Researcher: The target is a response regulator from Sphingomonas, with this sequence: MATAKLLIVDDNAIVRQMIACLARELGMSVIEAASVDAARAWLAGGDVDVLLCDDDLGAGLSGVEFIVSDTMQMPATIVLMSGNPKPNGLQEGIRYLCKPFTIRQLEIELLPYPSRSDSAPGIPKSVMI

The starting minibinder is: SLLEELFEKLKEELGEKDYGPVAQVLWYFYAYYKDGSLIFGGKEYETKEDLINAIEEELKELFPEIDEKIFEKIFKIIKEIVLSN

Folding the sequences together gives this model.
């Protein structure tokens, strides 16, 4: 199986490096971007399976603003992370991680949800906006 | 930064198989430790060392799957850097 490619967007270098270590332990190939501009360049290459984007990117667009307003091809799996609780009204289809999170919490959001018994396939039990 | 120093020093002392556990523990320490505060978990501690010890105990409970020798190495280095300033 091809290794899933994760793009992490976070302007905090040490937080980005720590998350990259967790994601590599999950078996992912990790690309790091410190800015929206760097993230756009990687996304334009079309070889990103999962986007993990911090909402606080300093000056300019927030992570959510980047995700919802960018005309570039977004990957099928998009995860927003922040130090705040999940906001009400987060667009359906955008997953959320509240920092800090465990490697298990990261796994649940970054990788396809495992099918659980006879539940409807592909629909996470805990996700609704 | 303090966390960059901690992470690099710990990576030098540990093998690659331990980088994930180290990153996990350091990230939660980063979230819990507030420079200039002696408050953690609704309690006020008398010293930074008491505070750091309390955080270590909480993280051992949160991550029981992580080898206690890893915690010992991590918190030895945390104390060396944080308490020597």
């Amino acid at each position: 199986m091809a290794t899933a490619k994760l793009l992490i967007v976070d302007d905090n270098a040490i937080v980005r490096q720590m998350i990259a270590c967790l994601a590599r332990e999950l078996g992912m190939s990790v690309i790091e971007a410190a800015s929206v501009d760097a993230a756009r360049a990687w996304l334009a290459g079309g070889d990103v399976d999962v986007l993990l984007c911090d909402d606080d990117l300093g000056a300019g667009l927030s992570g959510v603003e980047f995700i919802v307003s960018d005309t570039m091809q977004m990957p099928a799996t998009i995860v927003l992370m922040s130090g705040n609780p999940k906001p009400n009204g987060l667009q359906e289809g955008i997953r959320y991680l509240c920092k800090p999170f465990t490697i298990r919490q990261l796994e649940i959001e970054l990788l396809p949800y495992p099918s659980r018994s006879d539940s409807a396939p592909g629909i996470p039990k805990s996700v609704m906006i | 930064s303090l966390l960059e120093e901690l992470f690099e020093k710990l990576k030098e002392e540990l093998g690659e198989k331990d980088y994930g556990p180290v990153a996990q523990v350091l990230w939660y320490f980063y979230a819990y430790y507030k420079d200039g505060s002696l408050i953690f978990g609704g309690k006020e501690y008398e010293t930074k060392e008491d505070l750091i010890n309390a955080i270590e105990e909480e993280l051992k409970e949160l991550f029981p799957e992580i080898d206690e020798k890893i915690f010992e190495k991590i918190f030895k280095i945390i104390k060396e850097i944080v308490l020597s300033n």

Modeller: All the structures and binding outcomes here are computed predictions, not measurements.

Researcher: Suppose the binder carries W27F. Does it become a poorer binder of the target?

Modeller: No, it is predicted to be a far better one. In binder helix 2, W27 rests against target M18, I19, L22, K99, P100 and F101. Phenylalanine keeps these contacts except L22, which suggests that a smaller, wholly nonpolar ring fits this largely hydrophobic patch more comfortably. This design becomes the current lead.

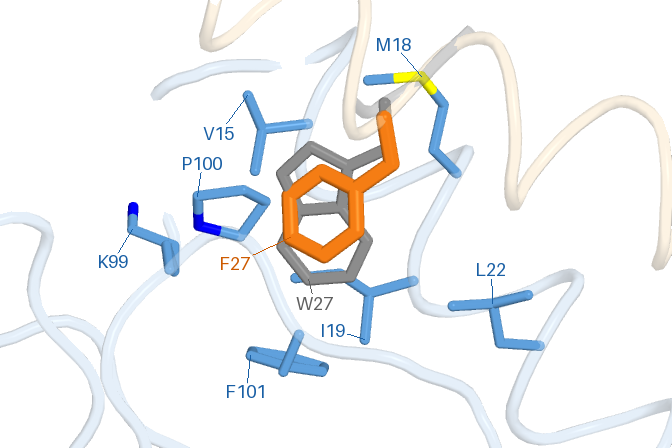
W27F near target M18, I19 and F101, with the old binder overlaid on the new pose (old side chain gray, new orange, target residues blue). These views use one predicted model apiece and draw its polar contacts as dashes; the text goes by what most predictions agree on, which may be fewer bonds.

Researcher: Give a verdict on L26F+F27R: tighter, looser, or the same binding?

Modeller: Far looser than the current lead, by prediction. Binder L26 only grazes target M18, whereas F27 sits in the hydrophobic patch. The variant has no reliable placement on the target. Burying arginine's charge is a plausible cause, though extra bulk at 26 may contribute.

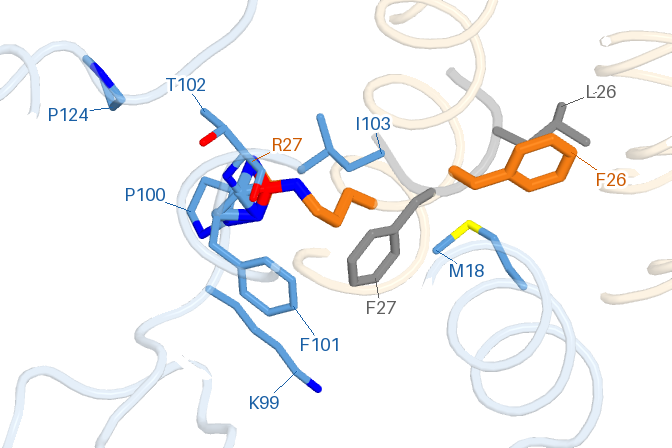
L26F+F27R beside target M18, K99, P100 and F101.

Researcher: Can you tell me whether Y30S improves or worsens binding?

Modeller: It greatly worsens predicted binding. Y30, in binder helix 2, hydrogen-bonds to target N12 and covers I14, V15 and M18; serine scarcely reaches V15 and M18. Binder L3 and L26 gain contacts, while Q24, Y28 and F63 lose some. Serine is probably too small and polar to cover this surface.

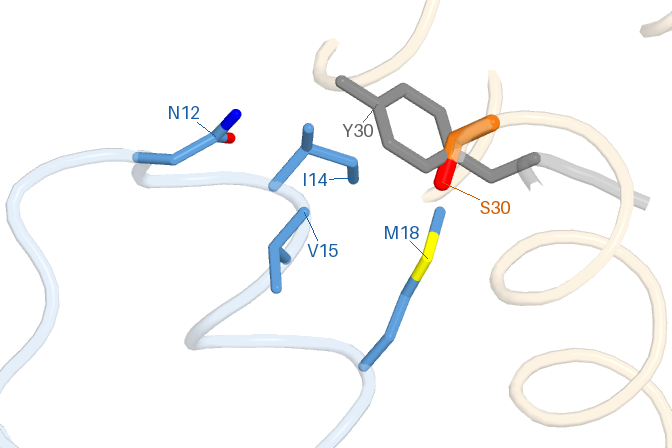
Y30S with target N12, I14, V15 and M18.

Researcher: Suppose L10I+Y30K+A31K is present. Is the binder poorer?

Modeller: Yes, it is expected to be much poorer, and no dependable complex emerges. Binder L10, in helix 1, has no consistent target contact, but Y30 covers nonpolar residues and A31 lies against target P100. Long, charged lysines likely suit those surfaces badly, though the individual effects cannot be separated.

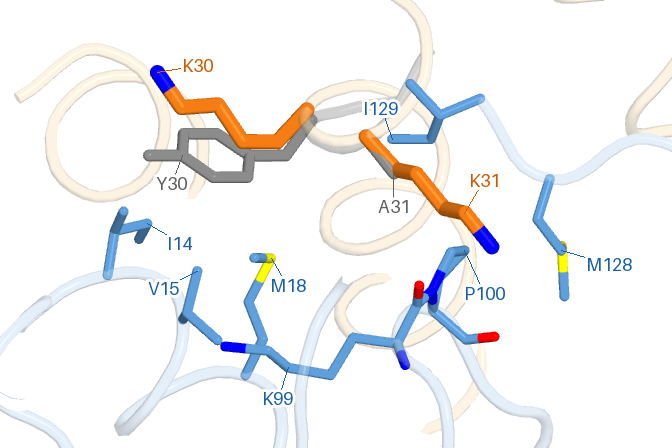
Y30K+A31K overlaid on the earlier pose, near target V15, M18 and P100.

Researcher: Is binding tighter, looser, or the same with E4K?

Modeller: About the same, as modelled. At this position in binder helix 1, glutamate and lysine both lean on target I14. Tolerating a reversal suggests that charge matters little to this contact. The current lead keeps E4.

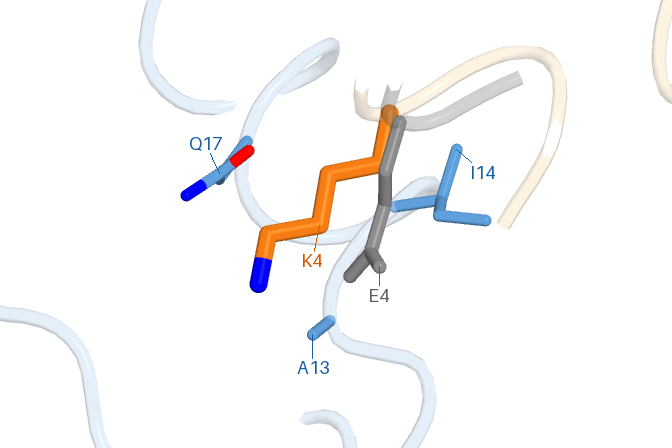
E4K beside target A13, I14 and Q17.

Researcher: Does E4R+F27V improve or worsen binding?

Modeller: It sharply worsens computed binding and leaves the binder's placement uncertain. Since a positive charge is tolerated at binder position 4, suspicion falls on F27V. A short, branched valine probably cannot span the patch from target M18 to F101 as the ring does.

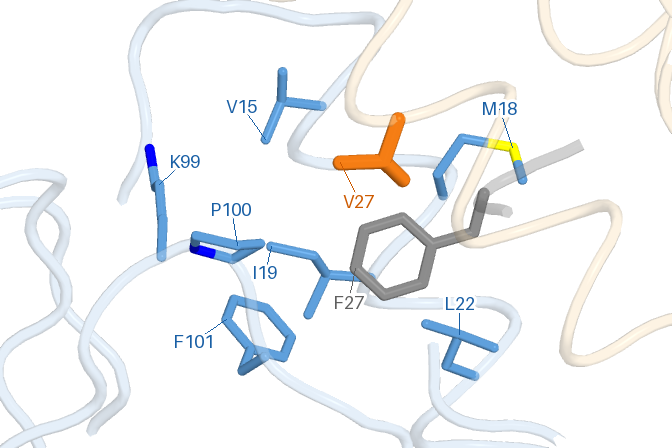
F27V amid target M18, I19, P100 and F101.

Researcher: With Y19L+Y30T+I39Y, would this be a poorer binder?

Modeller: No, a better one, according to the prediction. In binder helix 2, Y19L gives up a faint contact with target C21, and Y30T keeps only the contact with target M18, losing the bond to N12. Binder loop position 39 has no steady target contact before or after. The binder shifts: its L3 meets target I14, its E4 hydrogen-bonds to target Q17, and its F27 reaches target V15. Meanwhile, target T102 loses its backbone bond to binder Y28 and its contact with binder F63. No single substitution can take the credit, and all three pass into the current lead.

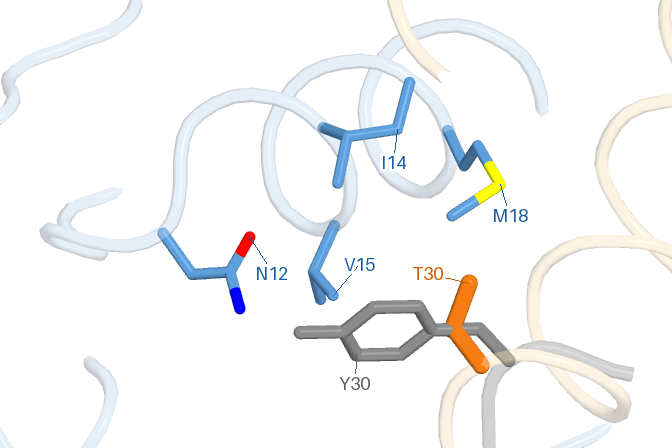
Y30T facing target N12, I14, V15 and M18.

Researcher: What is the verdict on E4Q+Y28F: tighter, looser, or the same?

Modeller: Looser, in the prediction. Binder Q4 loses glutamate's hydrogen bond to target Q17 and only brushes I14. In binder helix 2, F28 lies against target P100, F101 and T102 just as tyrosine does. The binder moves, gaining contacts through its A23 and F63 but losing those of T30 and Y32. Either the lost bond or the missing hydroxyl could be responsible.

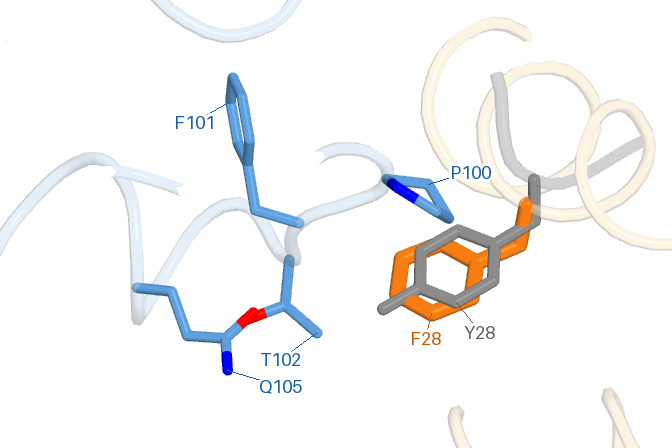
Y28F against target P100, F101 and T102.

Researcher: Can you tell me whether Q24M+F27W helps or harms binding?

Modeller: It severely harms predicted binding, with no trustworthy arrangement of the pair. Q24, in binder helix 2, touches target L22 and T102 and hydrogen-bonds to the backbone of F101 and I103. Methionine lacks the amide for those bonds, and tryptophan is already the poorer residue at 27, so both may contribute.

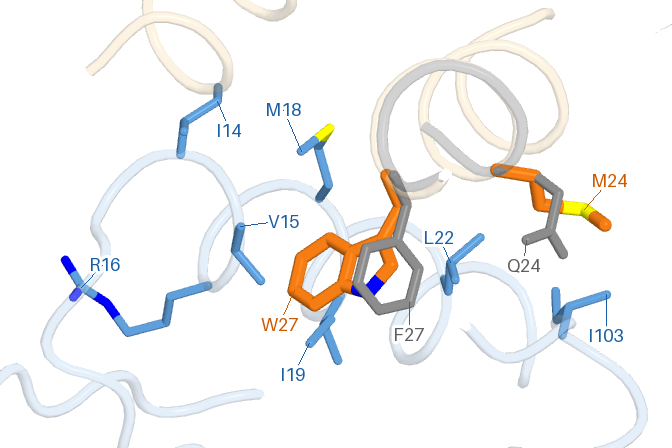
Q24M+F27W overlaid on the earlier pose, near target M18, I19, L22 and I103.

Researcher: Suppose the design has F7G+L26P. Does it bind more poorly?

Modeller: Yes, far more poorly as modelled, and without a well-defined complex. F7, in binder helix 1, covers target I14, M18 and C21, and glycine removes that side chain. Binder L26 only skims target M18, but proline there could distort helix 2. Lost packing and weakened helices are both plausible causes.

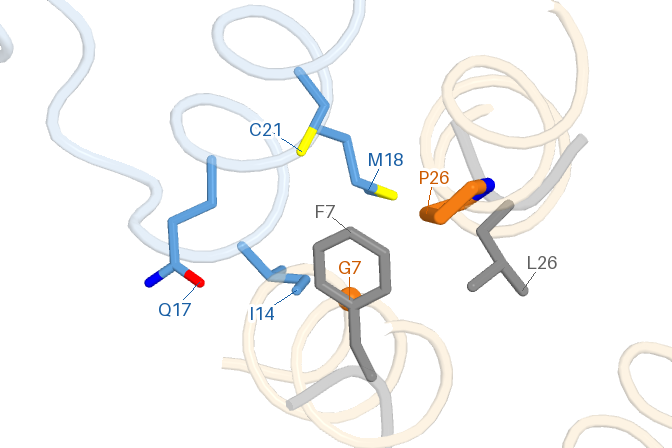
F7G+L26P overlaid on the earlier pose, with target I14, Q17, M18 and C21.

Researcher: Tighter, looser, or the same for E8H?

Modeller: Predicted binding is about the same. E8, in binder helix 1, hardly reaches target Q17, while histidine hydrogen-bonds to it. That bond may merely replace one with water, giving little net gain. The current lead keeps E8.

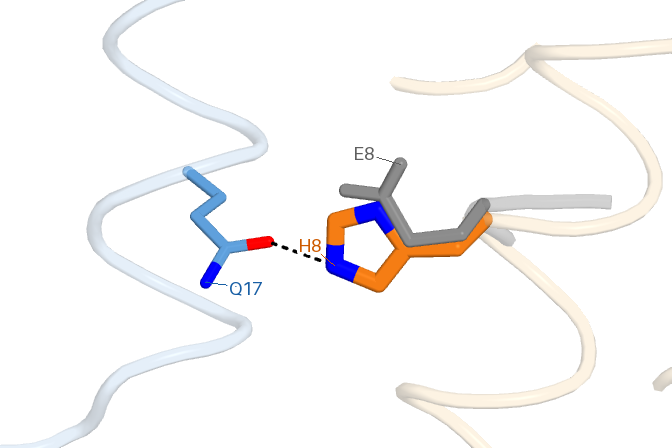
E8H next to target Q17.

Researcher: Is binding improved or worsened by G20V+T30Y?

Modeller: Improved, as computed. In binder helix 2, G20 sits at the fringe of target L22 and E25; valine settles against E25 and may also steady the helix. The restored binder Y30 touches target V15, without its earlier bond to N12. As the binder shifts, its L3 and L26 engage target M18 and its F7 reaches target Q17, although its E4 loses the hydrogen bond and its F27 and Y32 give up some packing. The gain belongs to the pair, and both join the current lead.

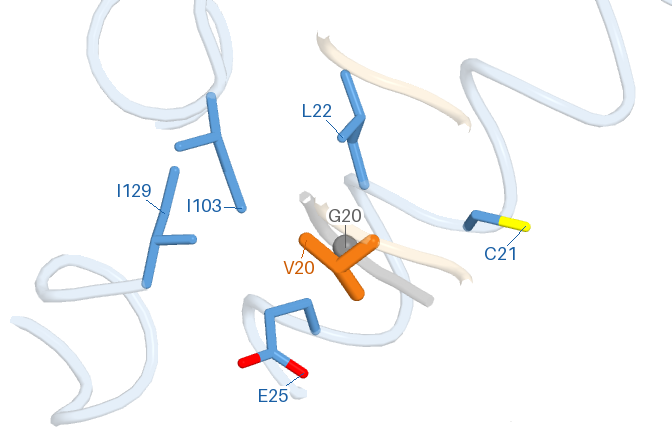
G20V near target C21, L22 and E25.

Researcher: Would K11E+F27Y make this a poorer binder?

Modeller: Yes, a far poorer one is predicted, with no convincing bound position. K11, in binder helix 1, makes only a glancing contact with target Q17, so F27Y is the likelier cause. Its hydroxyl may crowd the hydrophobic patch or be buried without a partner, though the charge reversal could also matter.

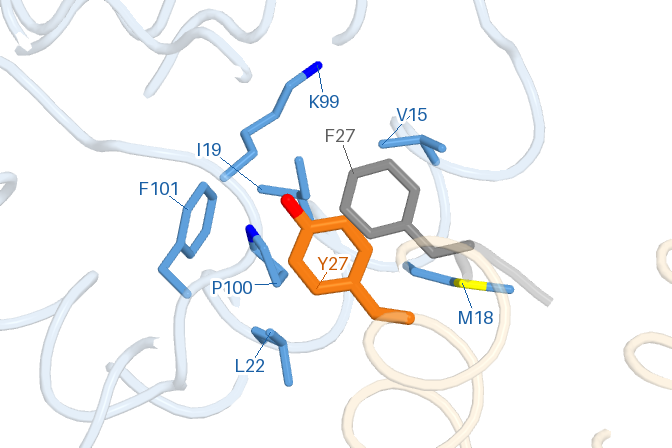
F27Y among target M18, I19, P100 and F101.

Researcher: Give a verdict on V20R: tighter, looser, or unchanged?

Modeller: Much looser, by prediction. Valine rests on target E25, while arginine also reaches L22 and I103 and might seem to complement E25's charge. Binder Y30 and Y32 gain contacts too. The links from binder Y28 and F63 to target T102 diminish, but that also happens in the favorable Y19L+Y30T+I39Y design. The contacts do not explain this result.

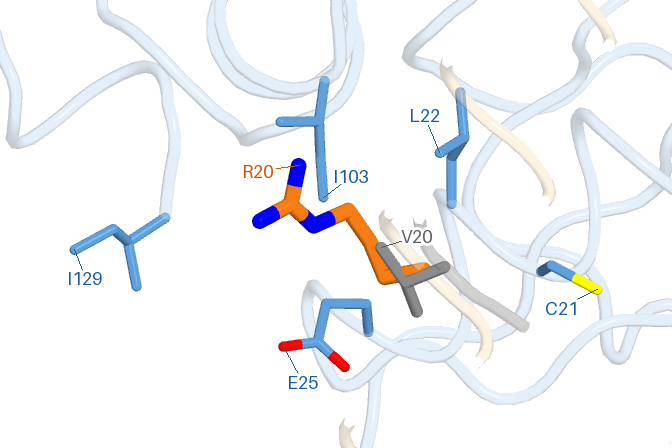
V20R beside target L22, E25 and I103.

Researcher: Does A23K+L26D+Y30R improve binding or worsen it?

Modeller: It worsens expected binding greatly, and the complex is unresolved. In binder helix 2, A23 nestles against target M18 and C21, while binder L26 and Y30 touch target M18 and V15 respectively. Each substitution puts a charge on a nonpolar contact, which is probably costly, though their shares are unknown.

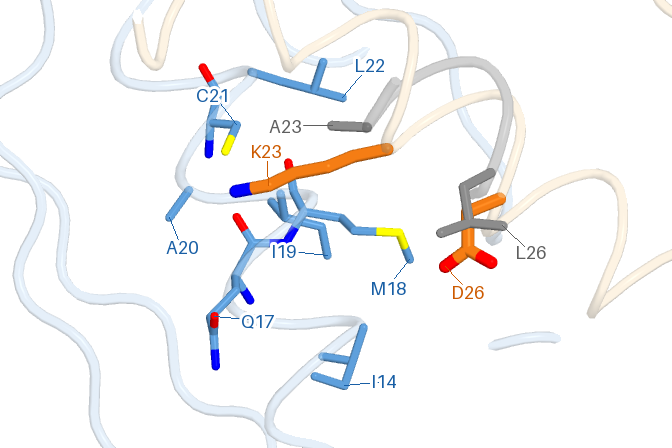
A23K+L26D overlaid on the earlier pose, near target M18, C21 and L22.

Researcher: Suppose V20L+F27H+Y30D is present. Is this a poorer binder?

Modeller: Yes, much poorer in the prediction, with no credible binding geometry. Histidine brings a polar ring to the patch around target M18 and F101, and aspartate brings a charge toward target V15. Either could explain the loss, and the effect of leucine beside target E25 cannot be isolated.

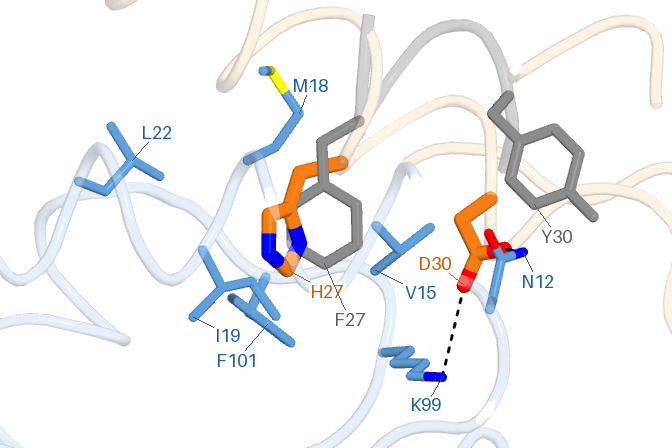
F27H+Y30D with target N12, V15, M18 and F101.

Researcher: Which design is best overall?

Modeller: The one carrying Y19L+G20V+W27F+I39Y relative to the start, with position 30 back at tyrosine. It is predicted to bind far better than the starting design, through a confidently modelled interface. Its sequence is: SLLEELFEKLKEELGEKDLVPVAQVLFYFYAYYKDGSLYFGGKEYETKEDLINAIEEELKELFPEIDEKIFEKIFKIIKEIVLSN

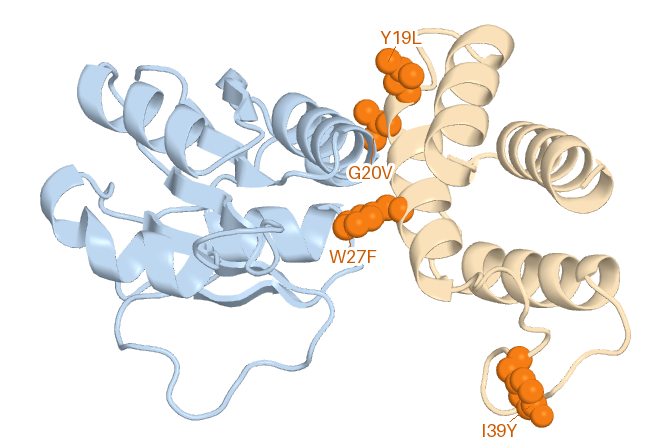
The whole final complex, with the target pale blue, the binder pale orange and side chains that differ from the start as orange spheres.

Researcher: What does this target want from a binder?

Modeller: The predictions favor mostly nonpolar coverage of the target helix around I14 and M18 and of the target loop from K99 to T102. Binder helix 2 supplies most of it. The clearest preference is phenylalanine at 27: it beats tryptophan directly, and every design with arginine, valine, tyrosine or histidine there fares badly, albeit alongside other substitutions. Binder position 30 favors tyrosine over serine, with threonine workable in combination, and position 20 favors valine over arginine.

The best design also retains the binder's small A23 and A31, hydrophobic L3, F7, L26 and F63, and the side chains of Q24 and Y28, which hydrogen-bond to the target backbone, though none of these is varied alone. Binder positions 4 and 8 tolerate the polar replacements tried singly. The predictions argue against charges on the nonpolar face, against glycine or proline in place of helical packing residues, and against assuming that extra contacts mean tighter binding.